The target is a GIY-YIG domain-containing protein from an Omnitrophica bacterium.

Target sequence: MASLNMQGPYVLVPDKIDEVVPAKTPGNYAIGYVADSDFIVRYVGRASTDLNRELKGMVYRLSDCLFFKFSMAKSSKEAFKKECINYHDFGGNTQLKNTGHPVRRNGEEDWKCPCCDV

Starting minibinder sequence: SLAILKELFKDLIKALKKFIKEKRKLKRELKKTGSKSIKEFLKVVEKIISGVIRQIEIIYKDIKKAKQ

Structure prediction before any mutation:
């Protein structure tokens, strides 16, 4: 059974995000819905610098996925690694709404996924 | 757990009220301006309201099961 090791679920709205999610910290999130008392993961992501801001940008993006879980990361590199693990653990783009593998941005070109050669 | 479900239900009801207020505000602004961007955002808010209602129904059923 795959595990996110995250806090939540919470309703994905700005007020709740401000209540529970720290700003100005890297971290990870998952977005999904609740069925039969279980949180069903539909999208995974990371924040390189500000998890609170990143989650607020996801509000309104996935109209059928109204809940989120999150965790703080020690660094943006650790958040990338965890996003990769979550992406693969929950089935990648064949099961998730994610369109592809977690991307590397400027300055991140040498970061390696712990689960695959991408 | 039942406690988590009750908190989610309460937060969904609160969210629904806020989205309904936003919908009303957008309808008024659309009537004043005819803005295409407001019209498109209103469609997004309407989809979200529908989703919130569906999740309220699901969570309510789960709460009832957990009390049995």
């Amino acid at each position: 059974m795959a595990s996110l090791n995250m806090q939540g679920p919470y309703v994905l709205v700005p007020d709740k995000i401000d209540e529970v999610v720290p700003a100005k910290t890297p971290g990870n999130y998952a977005i999904g819905y609740v069925a039969d008392s279980d949180f069903i993961v539909r999208y995974v992501g990371r924040a390189s610098t500000d998890l609170n801001r990143e989650l607020k940008g996801m509000v309104y993006r996935l109209s059928d996925c109204l809940f989120f879980k999150f965790s703080m990361a020690k660094s943006s590199k650790e958040a990338f690694k965890k996003e990769c693990i979550n992406y693969h653990d929950f089935g990648g783009n064949t099961q998730l709404k994610n369109t592809g593998h977690p991307v590397r941005r400027n300055g991140e070109e040498d970061w390696k996924c712990p689960c695959c050669d991408v | 757990s039942l406690a988590i479900l009750k908190e989610l239900f309460k937060d969904l009801i609160k969210a629904l009220k806020k989205f309904i207020k936003e919908k009303r505000k957008l309808k008024r602004e659309l009537k004043k301006t005819g803005s295409k961007s407001i019209k498109e955002f209103l469609k997004v808010v309407e989809k979200i309201i529908s989703g919130v209602i569906r999740q309220i129904e699901i969570i309510y059923k789960d709460i009832k099961k957990a009390k049995q």

Every structure and binding outcome here is computed, and none has been measured.

The first variant makes the binder substitutions I4→V, E7→K and K47→M, and is predicted to bind more weakly than the starting design, which remains the baseline. On helix 1, E7 forms a salt bridge with target K16, whereas lysine puts two positive charges together, a likely cost. Position 4 has no stable contact either way. M47 on helix 2 packs against target S63, while binder L8 loses target Y10.

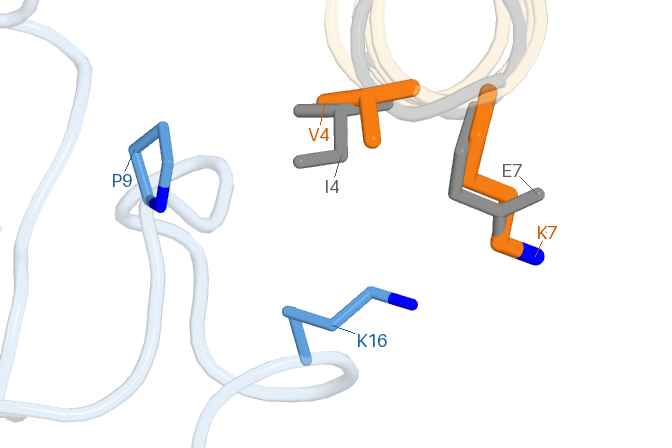
E7→K and I4→V near target P9 and K16, with old side chains gray, new ones orange and target residues blue. Here and below, any dashes link polar atoms that lie close in one sampled model; the text goes by what most predictions agree on, which may be fewer bonds.

With D11→E and D62→E, the binder scores far below the baseline. E11 still touches target V11 and K16 but loses the salt bridge to K16. E62 stays beside the like-charged target D36 and hydrogen-bonds to the side chain of target S37 instead of its backbone. Binder L8 again loses target Y10. Both substitutions preserve charge, so the extra length may be the problem.

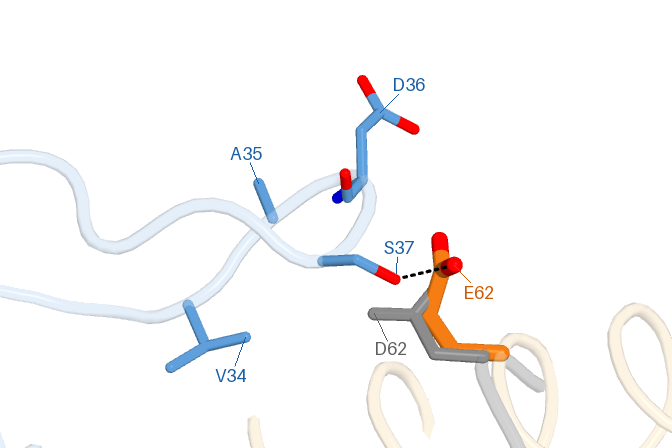
D62→E beside target V34, A35, D36 and S37.

D62→Q alone is predicted to bind worse. Aspartate hydrogen-bonds to the backbone of target D36 and S37, while glutamine only rests against D36. Removing the charge repulsion is not enough, perhaps because a longer side chain fits this loop poorly.

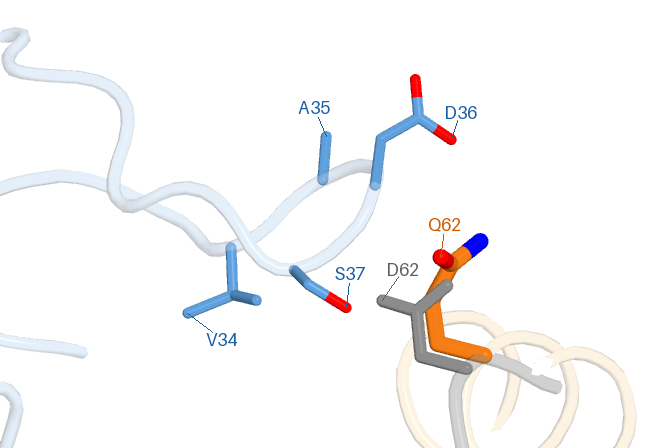
D62→Q beside target V34, A35, D36 and S37.

Pairing K18→H with F41→N gives a variant predicted to bind much more weakly. Histidine loses the salt bridge from K18 to target D15, and the small, polar asparagine loses the aromatic packing of F41 against target Y60. Either loss could explain the drop.

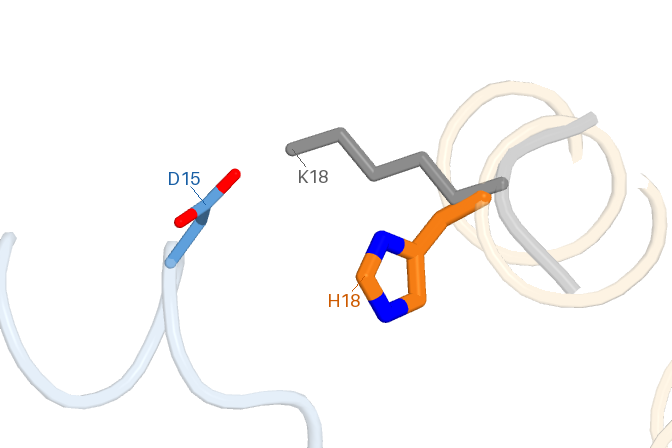
K18→H near target D15.

The L12→W variant scores far below the baseline. Leucine sits against target V11 and F67, and with tryptophan the binder cannot be placed reliably. This hydrophobic spot probably lacks room for the large ring.

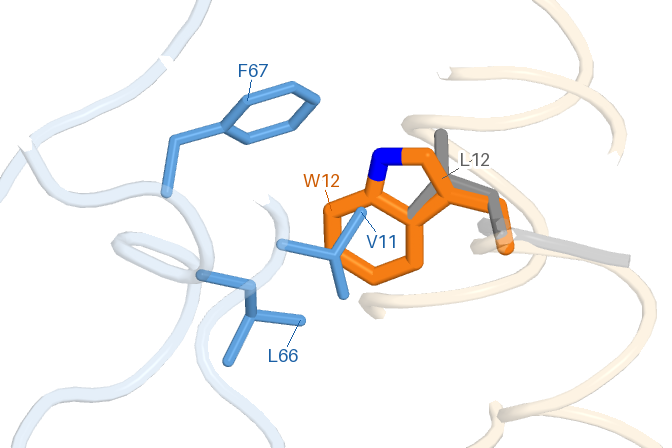
L12→W with target V11, L66 and F67.

I58→L leaves predicted binding essentially unchanged, and the baseline stays. Isoleucine only grazes target V34 and A35, and leucine grazes V34, so little seems to depend on which isomer occupies this edge.

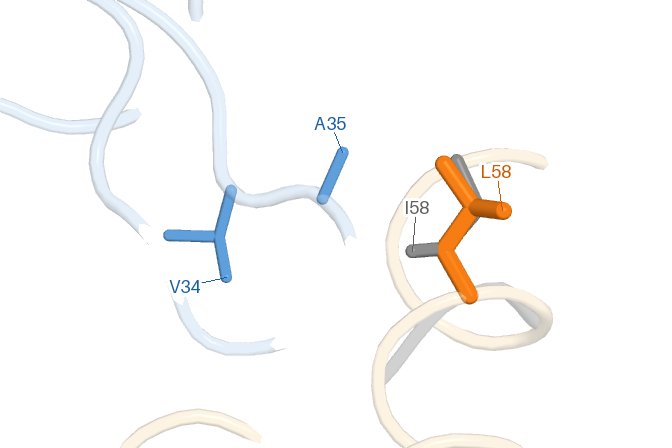
I58→L near target V34 and A35.

L12→F is predicted to bind far worse. The leucine's packing against target V11 and F67 again gives way to an uncertain binding mode. Phenylalanine is smaller than tryptophan, but even a single rigid ring appears to be a poor fit.

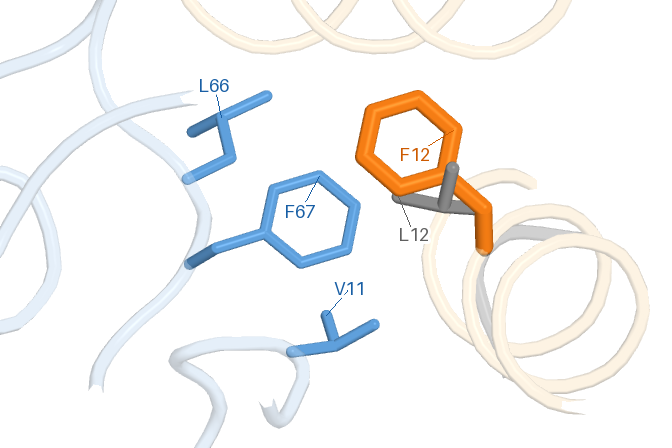
L12→F with target V11, L66 and F67.

With K25→G on helix 1, the binder is predicted to bind more tightly, and this becomes the baseline. Neither residue makes a stable contact with the target, but nearby binder E22 gains a hydrogen bond to target Y60. Glycine may let the helix adjust locally, though the contacts do not establish this.

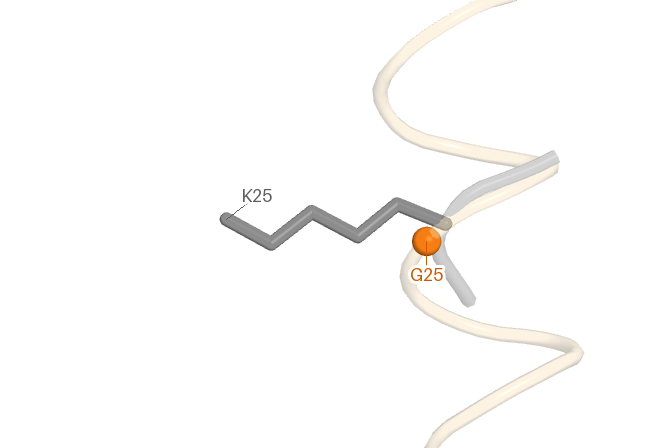
K25→G, with no target residue close enough to be drawn.

The combination of L8→E and K18→P scores far below the new baseline. L8 ordinarily lies against target P9, Y10 and F67, and K18 pairs with target D15, but the variant has no well-defined placement. A charge on a hydrophobic patch and a proline within a helix are both plausible causes.

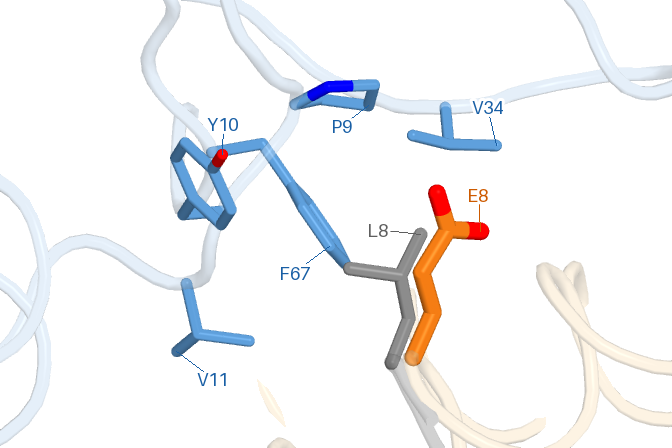
L8→E with target P9, Y10, V11, V34 and F67.

A variant carrying F41→M, I48→L and I58→L is predicted to bind more weakly. M41 loses target Y60, while L48 keeps Y60 but loses target S63. Binder F19 also leaves target V13, and binder Q55 loses its hydrogen bond to the backbone of target V34. Since I58→L was neutral alone, the changes around Y60 are the likelier cause, suggesting that shape matters as well as hydrophobicity.

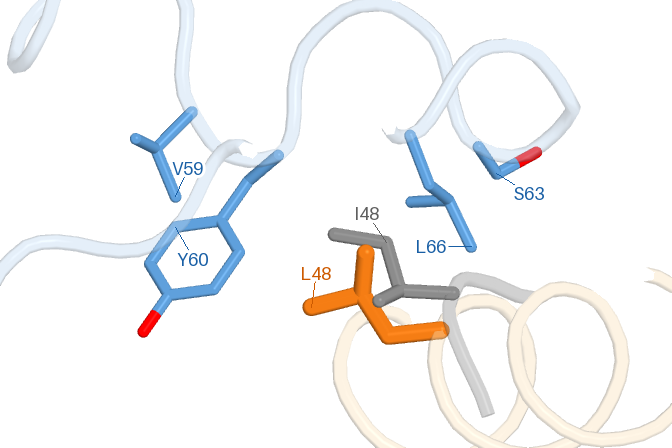
I48→L with target V59, Y60, S63 and L66.

Together, L5→D, L8→Y and Q55→E are predicted to bind much worse. L5 only brushes target S37, but L8 covers target P9, Y10 and F67, and Q55 bonds to the target V34 backbone while lying against L66 and F67. No dependable complex emerges. Added bulk at position 8 or a charge against hydrophobic residues at 55 could be responsible.

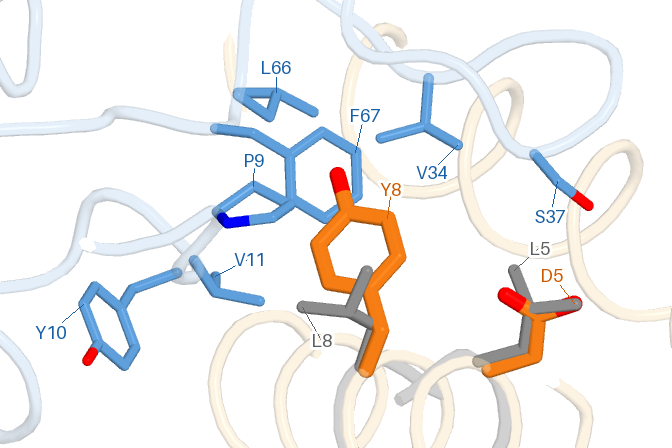
L8→Y and L5→D, laid onto the earlier design's pose, with target P9, Y10, V11, V34, S37, L66 and F67.

L5→H, E22→Y and D62→Q yield a variant that scores well below the baseline, by a large margin. H5 gains packing against target S37, but Y22 loses the hydrogen bond to target Y60. Q62 trades its backbone hydrogen bonds for one to the S37 side chain. Binder V44 also leaves Y60, and binder K65 loses its salt bridge to target D36. The disruption at both ends of the interface prevents blaming one substitution.

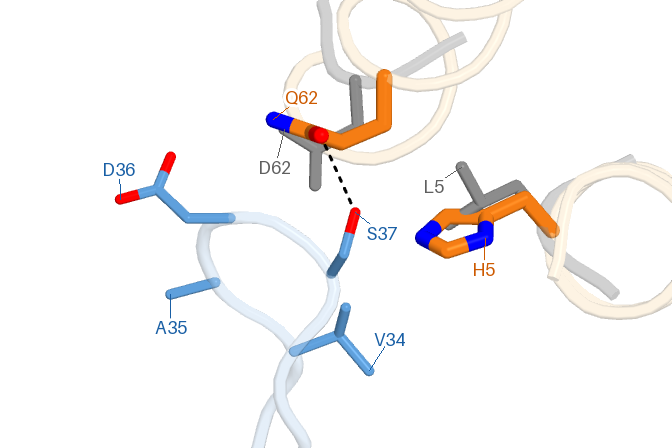
D62→Q and L5→H with target V34, A35, D36 and S37.

With I58→V, I59→V and D62→A, the binder scores about level with the baseline, which is retained. V58 settles against target V34 as V59 draws back from V34 and F67. A62 gives up the backbone hydrogen bonds and the repulsion with target D36, and packs against target S37. Binder L5 gains packing on S37, and binder E22 on target Y60. Gains and losses may cancel, and the bonds from D62 appear dispensable.

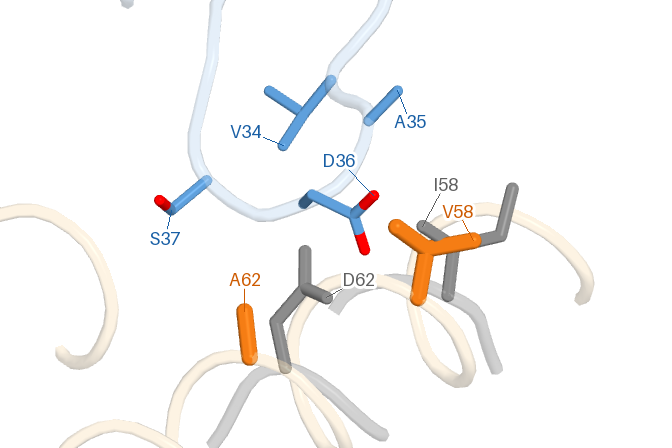
D62→A and I58→V with target V34, A35, D36 and S37.

L12→F, now in the G25 background, is predicted to bind far more weakly. As before, no reliable arrangement replaces the leucine's fit against target V11 and F67, which supports a limit on size or shape here.

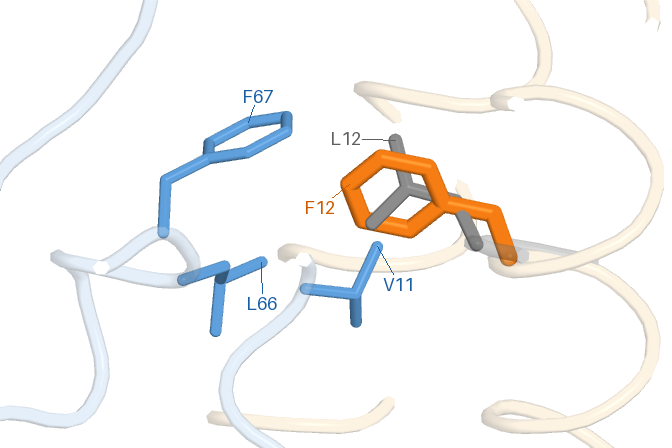
L12→F beside target V11, L66 and F67.

The variant with G51→N and I58→V is predicted to bind better, and both substitutions enter the baseline. Glycine scarcely reaches target S63 and L66, whereas asparagine hydrogen-bonds to the S63 backbone and packs against target D64. V58 remains marginal at target V34 and A35. Binder E22 adds packing on target Y60, and binder D62 gains packing on target S37 but loses its bond to the D36 backbone. N51 is the likelier contributor, although it is not tested alone.

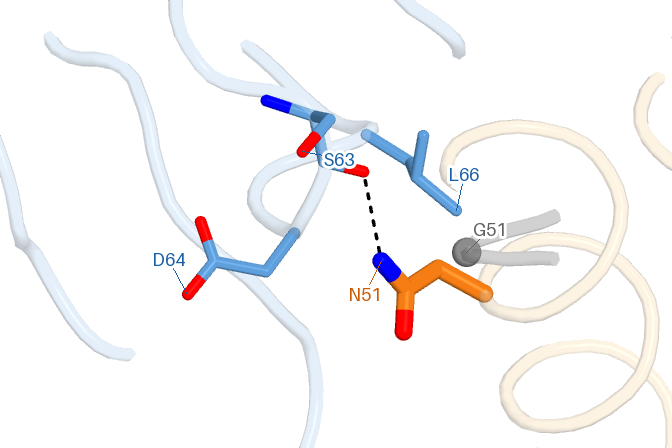
G51→N with target S63, D64 and L66.

L8→K scores far below this baseline. Lysine keeps contact with target F67 but loses P9 and Y10, and binder D62 no longer packs against target D36 and S37. A flexible, charged side chain seems unable to cover the patch as leucine does.

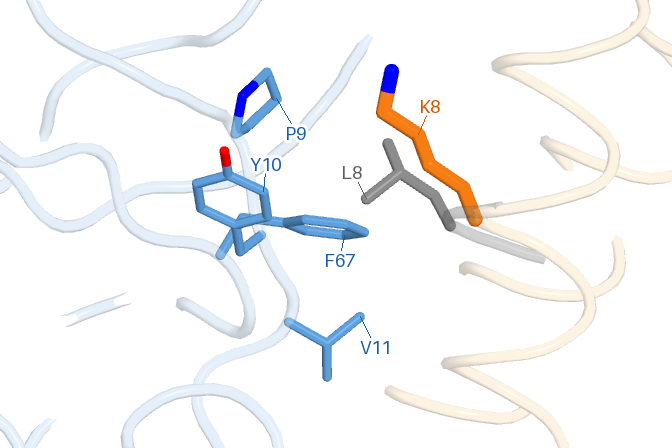
L8→K with target P9, Y10, V11 and F67.

V44→A is predicted to bind worse. Valine touches target Y60 and S63 only lightly, and alanine reaches neither. Binder E22 loses its packing on Y60 and D62 its packing on target S37, although N51 moves against S63. Even this light contact may help seat the residues around Y60.

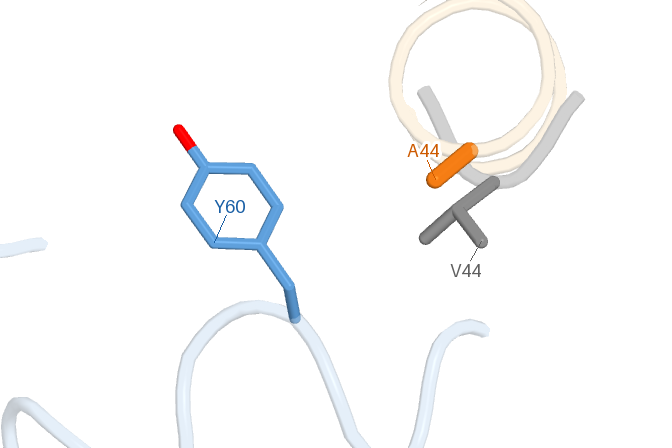
V44→A near target Y60.

With I20→Q, I53→Y and D62→A, the binder scores above the baseline, and all three are kept. Positions 20 and 53 have no stable target contact before or after. A62 just brushes target S37, giving up a backbone hydrogen bond but removing the negative charge beside target D36, and binder V58 closes onto target V34. Relief of repulsion is plausible, but D62→A is never tested alone, and the other two could act through the binder's fold.

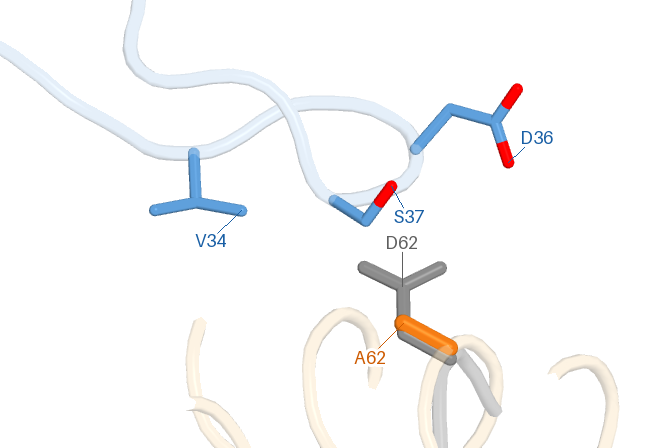
D62→A with target V34, D36 and S37.

This last variant is the best design overall. It carries I20→Q, K25→G, G51→N, I53→Y, I58→V and D62→A, has a confidently modelled interface, and is predicted to bind far more tightly than the starting design.

Final sequence: SLAILKELFKDLIKALKKFQKEKRGLKRELKKTGSKSIKEFLKVVEKIISNVYRQIEVIYKAIKKAKQ

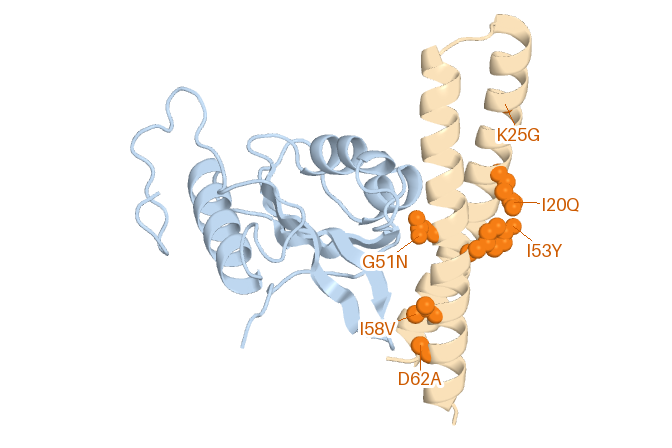
The final complex, with the target pale blue, the binder pale orange and side chains that differ from the start as orange spheres.

Against this target, the predictions favor leucine at binder positions 8 and 12, covering target P9, Y10, V11 and F67. Every variant with a charged or aromatic replacement at 8, or an aromatic one at 12, does much worse. They also favor keeping target Y60 surrounded by the binder's aromatic F19 and F41 and branched V44 and I48, with E22 supplying a hydrogen bond. Binder V52, V58 and I59 extend the hydrophobic contact to target L66 and V34.

The favored polar contacts are binder E7 and D11 opposite target K16, binder K18 opposite target D15, and the neutral amides N51 and Q55 bonding to the backbone of target S63 and V34. Evidence for these comes from variants with several substitutions, so their individual worth is uncertain. Beside target D36, the best model has a small, uncharged alanine at binder position 62. The predictions argue against longer side chains there, a positive charge facing K16, and thinning the packing around Y60.